User: The site on this glutaredoxin mixes small hydrophobic patches with charged side chains and exposed backbone, so a nanobody has to cover the greasy parts while finding partners for the polar groups it takes out of water.

The target is: MTTTTLEKIQLQIAENPILLYMKGSPKLPSCGFSAQAVQALSACGERFAYVDILQNPDIRAELPKYANWPTFPQLWVDGELVGGCDIVIEMYQRGELQQLIKETADKYRSQPAEQQ

The starting nanobody is: QVQLQESGGGLVQAGGSLRLSCATSTHLGSFSVHAWFRQAPGKEREFVAVLRWRGGSTDYANSVKNRFTISRDNAKNTVYLQMNSLKPEDTAVYYCAAGRYGGGYNVAGENYNWGQGTQVTVSS

Computed backbone of the complex, before any changes:
């Protein structure tokens, strides 16, 4: 059974508590907006997942419709769209991004209780 | 190969309830996420519910919110979908899906496991 692009997006966002859709990779960003967003996210000091939408044209085409957000990068945290480059940078400058990322990482670093 | 098997489907009248089960061949801790999708005749498969292994958080499609509940029983390696207040519009084949714990940064290439589906039919 083949997973559709929309299903991939939904499962990626669900599976990865901190997820960045970007042009390029964290080591080799392909545009300035993606470079700034990933720099701010990396400075928060927690692990995160990414998707390079230039190497995934199906996701590049579908995610803006799913998110109701037309541009990249897109930062998703705990299943919710945080925003693009400008929002991520503004939150970083205010210290809000660092707190959100740490709280999310701490939440998902804990092992599940055996009953849930 | 990880195997997922759905059960608990059937015919039920509107307003009724069913509980679907998704049994796995491996410990649930080997997965990062479990989800339910459904496919009505002639429609695309659509998201229903998700349960994240880490943190235990859940999310639901708007059309089923407050009526459906996803849960798990780690001892039985089983994920459940409790469906209450069923409507004819809920008629579909229900599939469970699971993502494997990969741990990597680049997640675009992850594959997901799917069950074969269980039919739910809600009569008016």

How do they meet?

Model: Every structure and outcome here is computed, so all statements about binding are predictions rather than measurements. Numbering runs sequentially along each chain, without an antibody scheme.

The binder's framework covers target Met1, Glu7 and Leu11. CDR1 meets target Glu15, CDR2 reaches Ala14 and Tyr108, and CDR3 lies along the strand carrying Tyr50. Each variant is compared with its parent, the best design so far.

User: What happens with R52F and Y112H together?

Model: Binder Arg52 touches target Ala14 and Tyr108, hydrogen-bonding to the Ala14 backbone, while binder Tyr112 rests on Leu11 and hydrogen-bonds to Glu15. The variant is far inferior by the score. No reliable pose emerges, and the two swaps' effects cannot be separated.

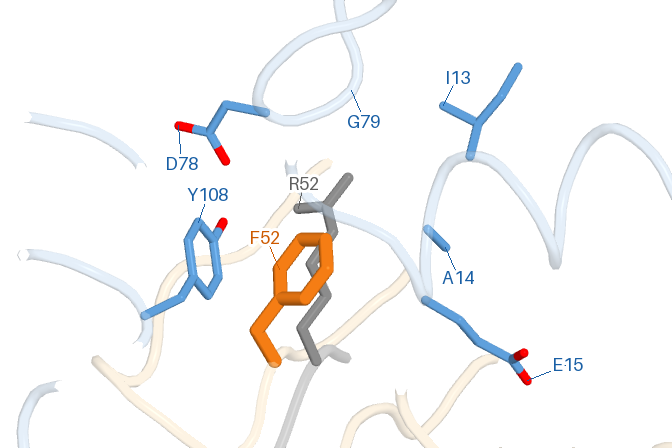
R52F is shown near target Ala14 and Tyr108, with the old side chain gray, the new one orange and target residues blue. Throughout, dashed lines are the polar contacts of just the one model drawn; some don't hold up in repeat predictions, and the text doesn't count them.

User: And Y112R alone?

Model: This replaces the tyrosine spanning target Leu11 and Glu15, and is predicted to diminish binding greatly. The binder's placement becomes uncertain. Arginine could in principle pair with glutamate, but it probably substitutes poorly for a ring lying against leucine.

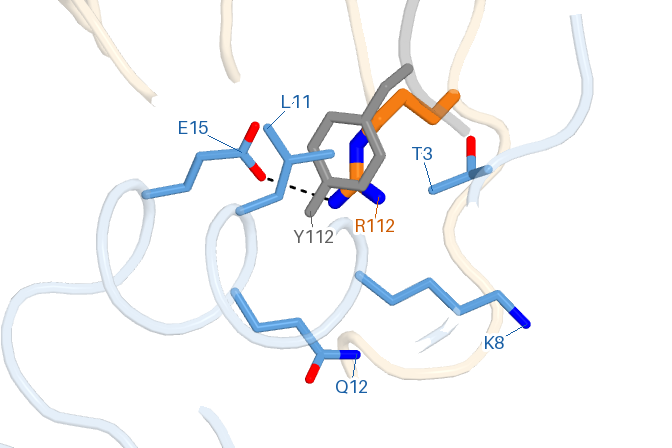
Y112R is shown with target Lys8, Leu11 and Glu15.

User: What about A108G in CDR3?

Model: Binder Ala108 sits against target Val51. The variant is superior by the score and becomes the parent. Gly108 only brushes target Gln12, Tyr50, Val51 and Asn56, so losing the methyl group may relieve crowding or let the loop bend more comfortably beside the strand.

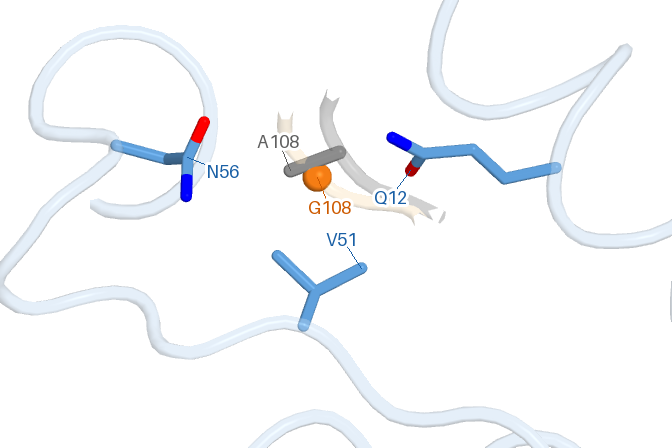
A108G appears beside target Gln12, Val51 and Asn56.

User: How does G108S compare?

Model: Replacing the glycine that skims target Val51 and its neighbours is predicted to diminish binding. Ser108 restores packing against Val51, and binder Arg52 gains a salt bridge to target Asp78. Those gains do not explain the loss, which suggests that room or flexibility matters more here.

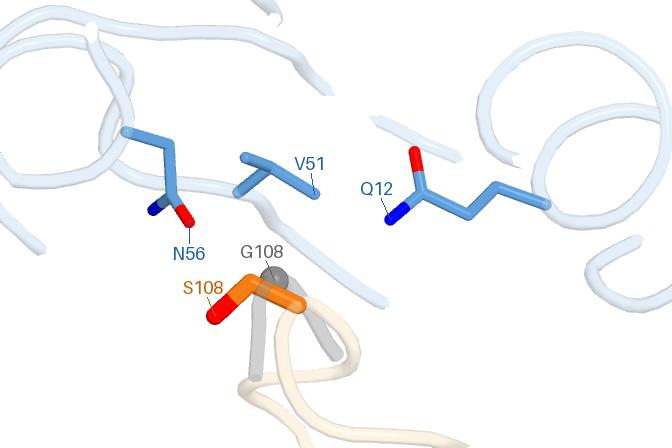
G108S is drawn with target Gln12, Val51 and Asn56.

User: What does Y112H do by itself?

Model: Binder Tyr112 still contacts target Leu11 and Glu15 in the parent, and histidine is inferior by the score. His112 keeps both partners, including the hydrogen bond, but binder Ser32 loses its own bond to Glu15. The shorter ring may disturb the arrangement around that carboxylate.

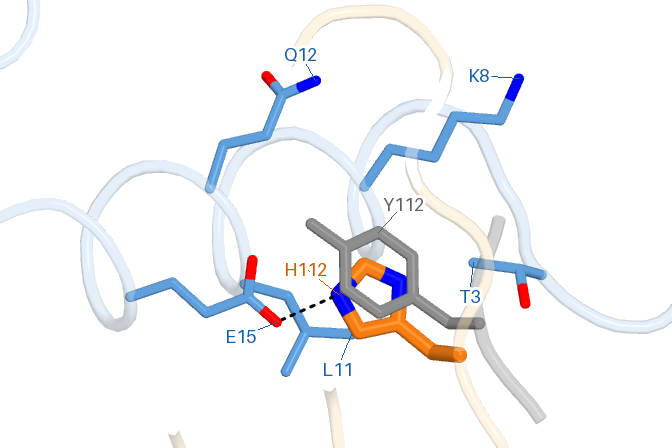
Y112H is shown near target Leu11, Gln12 and Glu15.

User: Suppose S57Q is combined with N106R?

Model: Binder Ser57, in CDR2, grazes target Tyr108, and Asn106, in CDR3, leans on target Tyr50. The pair is predicted to diminish binding sharply. Both side chains grow longer, but without a trustworthy pose the cause stays open.

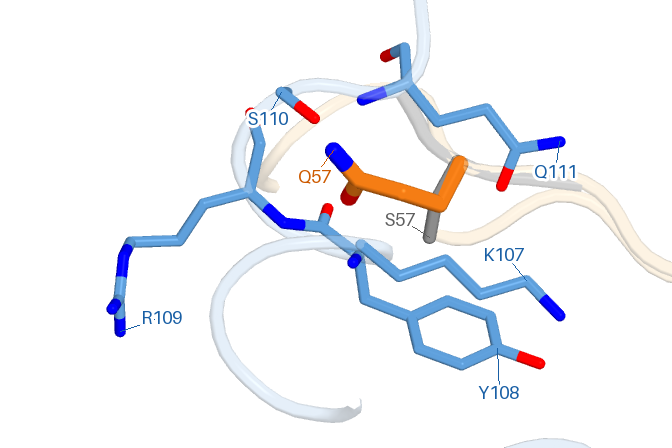
S57Q, with the variant laid onto the parent's pose, appears near target Lys107 and Tyr108.

User: And Y105F with N106Y?

Model: Binder Tyr105 lies against target Arg47 and Tyr50 and shares a backbone hydrogen bond with Tyr50, which binder Asn106 also touches. By the score, this variant is far inferior. It has no dependable pose, leaving either the lost hydroxyl or the added ring as a possible cause.

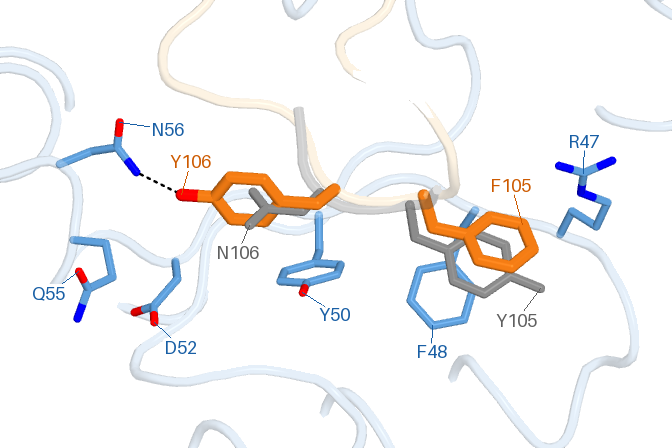
Y105F and N106Y are drawn with target Arg47, Phe48 and Tyr50.

User: What comes of S32G in CDR1?

Model: Binder Ser32 hydrogen-bonds to target Glu15. The swap is predicted to diminish binding. Gly32 hardly reaches the glutamate and has no hydroxyl to offer, so the missing bond is the likely cost.

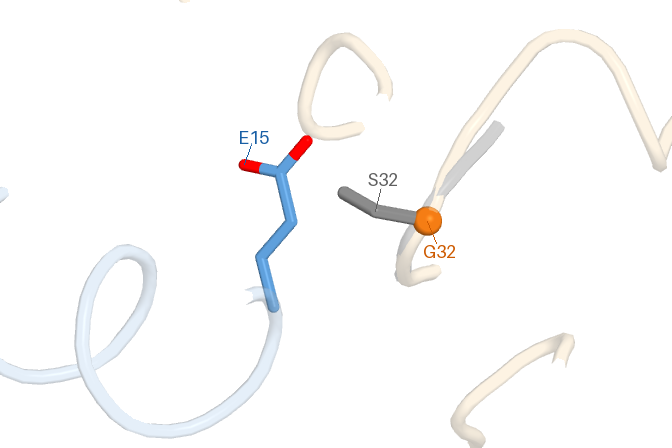
S32G is shown beside target Glu15, with the old binder laid onto the new pose.

User: How does Y105F fare alone?

Model: The parent's Tyr105 contacts target Arg47 and Tyr50, and the variant is about level by the score, so the parent stays. Phe105 preserves the packing and the backbone bond. The hydroxyl seems dispensable, which points to N106Y, alone or in combination, as the trouble in the earlier pair.

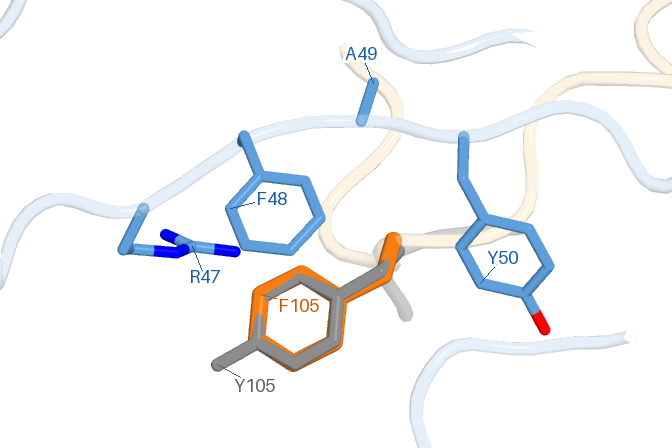
Y105F appears with target Arg47, Phe48, Ala49 and Tyr50.

User: What about G56A with V107D?

Model: Binder Gly56, in CDR2, just reaches target Gln111. Val107, in CDR3, nestles against target Asn16 and Ala49 and bonds backbone to backbone with Tyr50. Together the swaps are predicted to diminish binding severely, and no pose is convincing. Burying aspartate's charge in valine's place is a plausible penalty, though G56A may contribute.

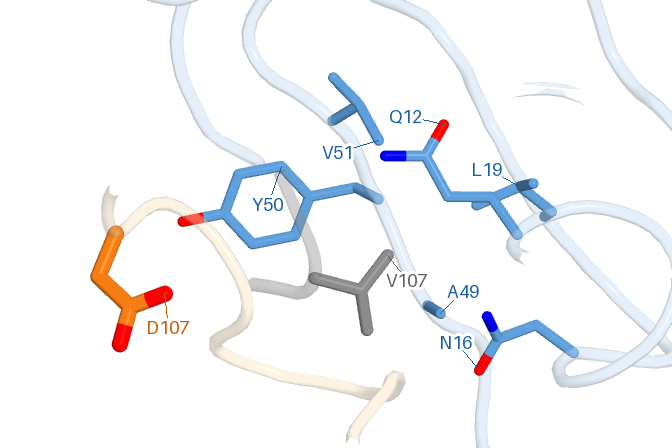
V107D, with the variant laid onto the parent's pose, is shown near target Asn16, Ala49 and Tyr50.

User: And H27R together with Y105M?

Model: Binder His27, in CDR1, has no lasting contact with the target, while Tyr105 lies on target Arg47 and Tyr50. This variant is superior by the score, and both swaps carry forward. Arg27 also finds no steady partner. Met105 keeps its packing and backbone bond with Tyr50 but trades Arg47 for target Phe48. A flexible hydrophobic chain may fit better there, although neither swap can take sole credit.

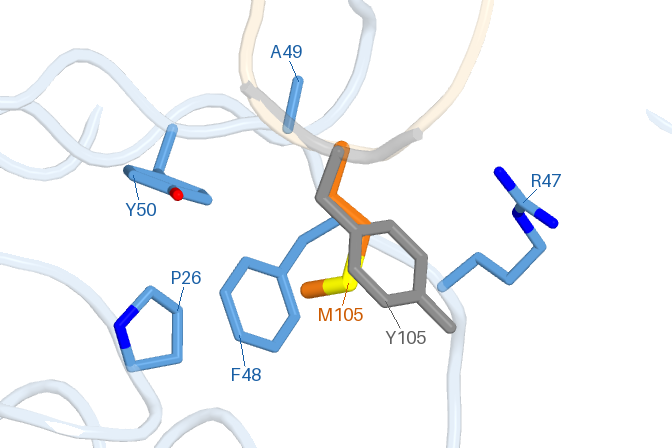
Y105M is drawn among target Arg47, Phe48 and Tyr50.

User: What does R54Q do in CDR2?

Model: Binder Arg54 makes only glancing contact with target Tyr108 and Arg109. Glutamine is inferior by the score. It lightly touches target Tyr108 and Gln111, and such faint contacts do not explain the difference.

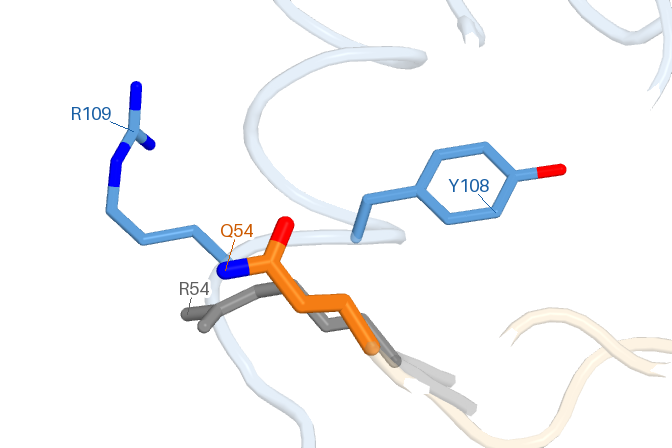
R54Q appears beside target Tyr108 and Arg109.

User: And G55V next door?

Model: Binder Gly55 skims target Ser110 and Pro112, and the swap is predicted to diminish binding. Val55 settles against target Lys107 and Tyr108. Elsewhere, binder Val33 reaches target Ala14, and binder Arg52 and Tyr112 gain hydrogen bonds to Tyr108 and the Gln12 backbone, respectively. Strain from a branched residue in the loop may outweigh these additions.

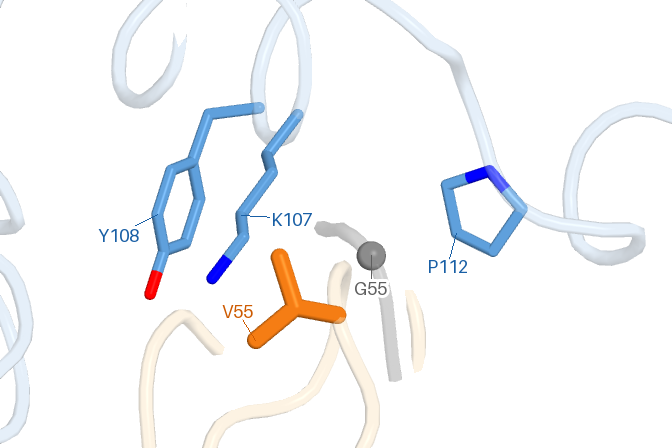
G55V is shown with target Lys107, Tyr108 and Pro112.

User: How about S57N with N106I?

Model: In this parent, binder Ser57 hydrogen-bonds to target Tyr108, and Asn106 rests on target Tyr50. The variant is far inferior by the score and cannot be placed with confidence. Each replacement of Asn106 accompanies a large loss, suggesting that asparagine suits the spot, but each comes with a second swap.

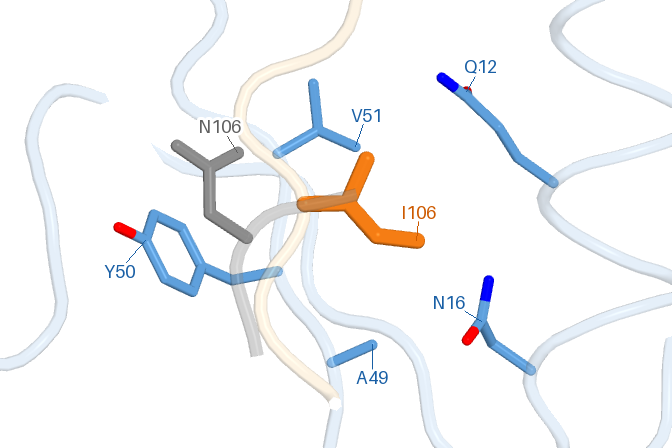
N106I is drawn near target Ala49, Tyr50 and Val51.

User: What if S32H and V33I come together?

Model: Binder Ser32 and Val33 both touch target Glu15, the serine also forming a hydrogen bond. The combination is predicted to diminish binding. His32 keeps that bond and Ile33 adds contact with target Ala14, so the contacts offer no clear explanation. The larger side chains may crowd the helix.

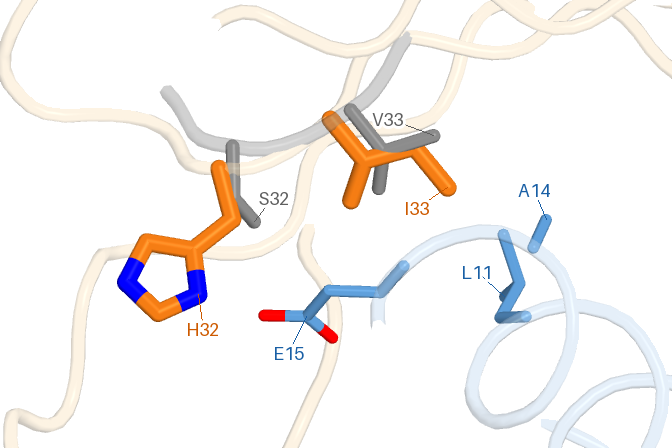
V33I and S32H appear with target Leu11, Ala14 and Glu15.

User: What happens with G108T?

Model: Binder Gly108 lightly contacts target Lys8, Gln12, Tyr50, Val51 and Asn56. By the score, threonine is far inferior. It holds no steady contact, and binder Val107 shifts from target Asn16 and Ala49 to Gln12, Tyr50 and Val51. Binder Glu110 also leaves the like-charged target Glu15, but any relief is apparently too small. The branched side chain seems to displace the loop, consistent with glycine outperforming alanine and serine.

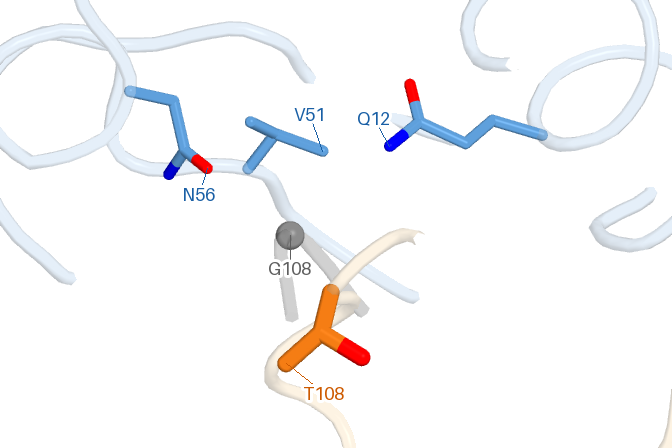
G108T is shown beside target Gln12, Val51 and Asn56.

User: And S57K?

Model: Binder Ser57 hydrogen-bonds to target Tyr108. The swap is predicted to boost binding, and this variant becomes the parent. Lys57 lies against target Tyr108 and Asp78, forming a salt bridge with Asp78 and a hydrogen bond to its backbone. Binder Arg52 gains a hydrogen bond to Tyr108, while binder Arg45 loses its packing against target Glu7. Lysine's reach and charge probably engage an acid that serine cannot.

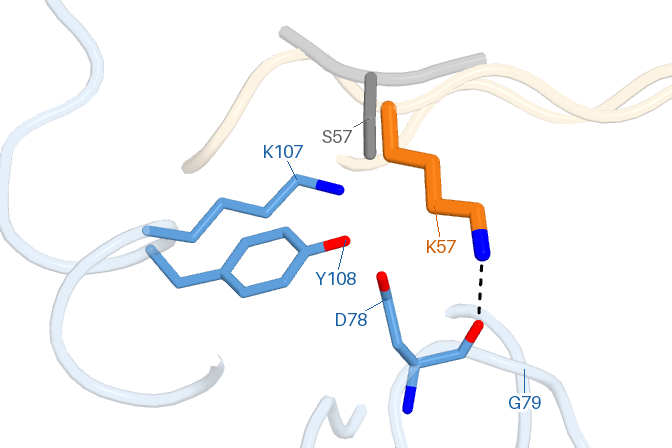
S57K is drawn with target Asp78, Gly79 and Tyr108.

User: What about R52K?

Model: Binder Arg52 now hydrogen-bonds to target Tyr108 and the backbones of Ile13 and Ala14, touches Pro17, and forms a salt bridge with Asp78. Predicted binding is essentially unchanged, so the parent stays. Lys52 retains only packing against Ala14, and the contacts do not explain why so little is lost. Keeping a positive charge may suffice while binder Lys57 is available to pair with Asp78.

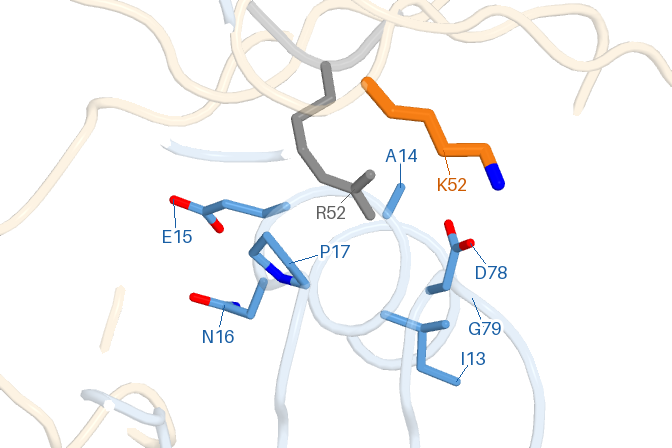
R52K appears among target Ile13, Ala14, Pro17 and Asp78.

User: Which design is best overall?

Model: The one carrying H27R, S57K, Y105M and A108G. It is far superior to the start by the score, and its interface is predicted with confidence.

Its sequence is: QVQLQESGGGLVQAGGSLRLSCATSTRLGSFSVHAWFRQAPGKEREFVAVLRWRGGKTDYANSVKNRFTISRDNAKNTVYLQMNSLKPEDTAVYYCAAGRYGGGMNVGGENYNWGQGTQVTVSS

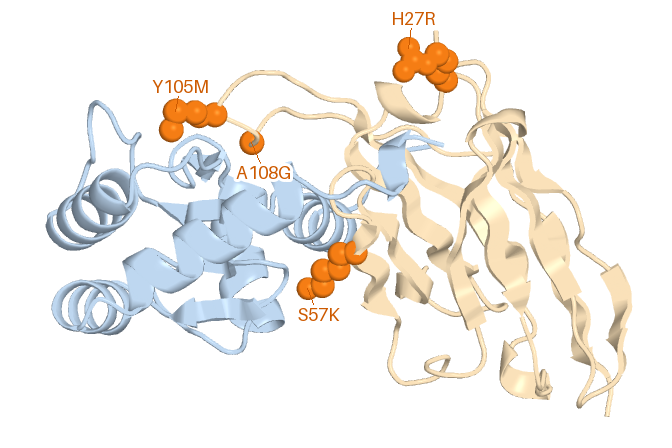
The whole final complex shows the target in pale blue and the binder in pale orange, with side chains that differ from the start as orange spheres.

User: So what does this target want from a binder?

Model: The predictions favor a CDR3 that fits closely along the target strand, with binder positions 105 and 107 bonding to the backbone of Tyr50. Position 105 accepts an aromatic ring or methionine, the latter assessed only alongside Arg27. Asn106 and the hydrophobic Val107 look worth keeping, though that evidence comes from paired swaps. At binder position 108, glycine is favored over every side chain tried.

Around target Glu15, the predictions favor the hydroxyls of binder Ser32 and Tyr112, with the tyrosine ring covering Leu11. Near target Asp78 they favor positive charge, with lysine at binder position 57 and either arginine or lysine at 52. Framework Phe37, Arg45, Tyr95 and Trp114 cover the target's N-terminal region, although no swap probes them.

The changes to avoid in the binder are added bulk at Gly55 or Gly108, histidine or arginine at 112, glycine at 32, glutamine at 54, and probably an acid at 107 or a large residue at 106. Extra contacts alone do not ensure better predicted binding, especially when they cost a loop its glycine.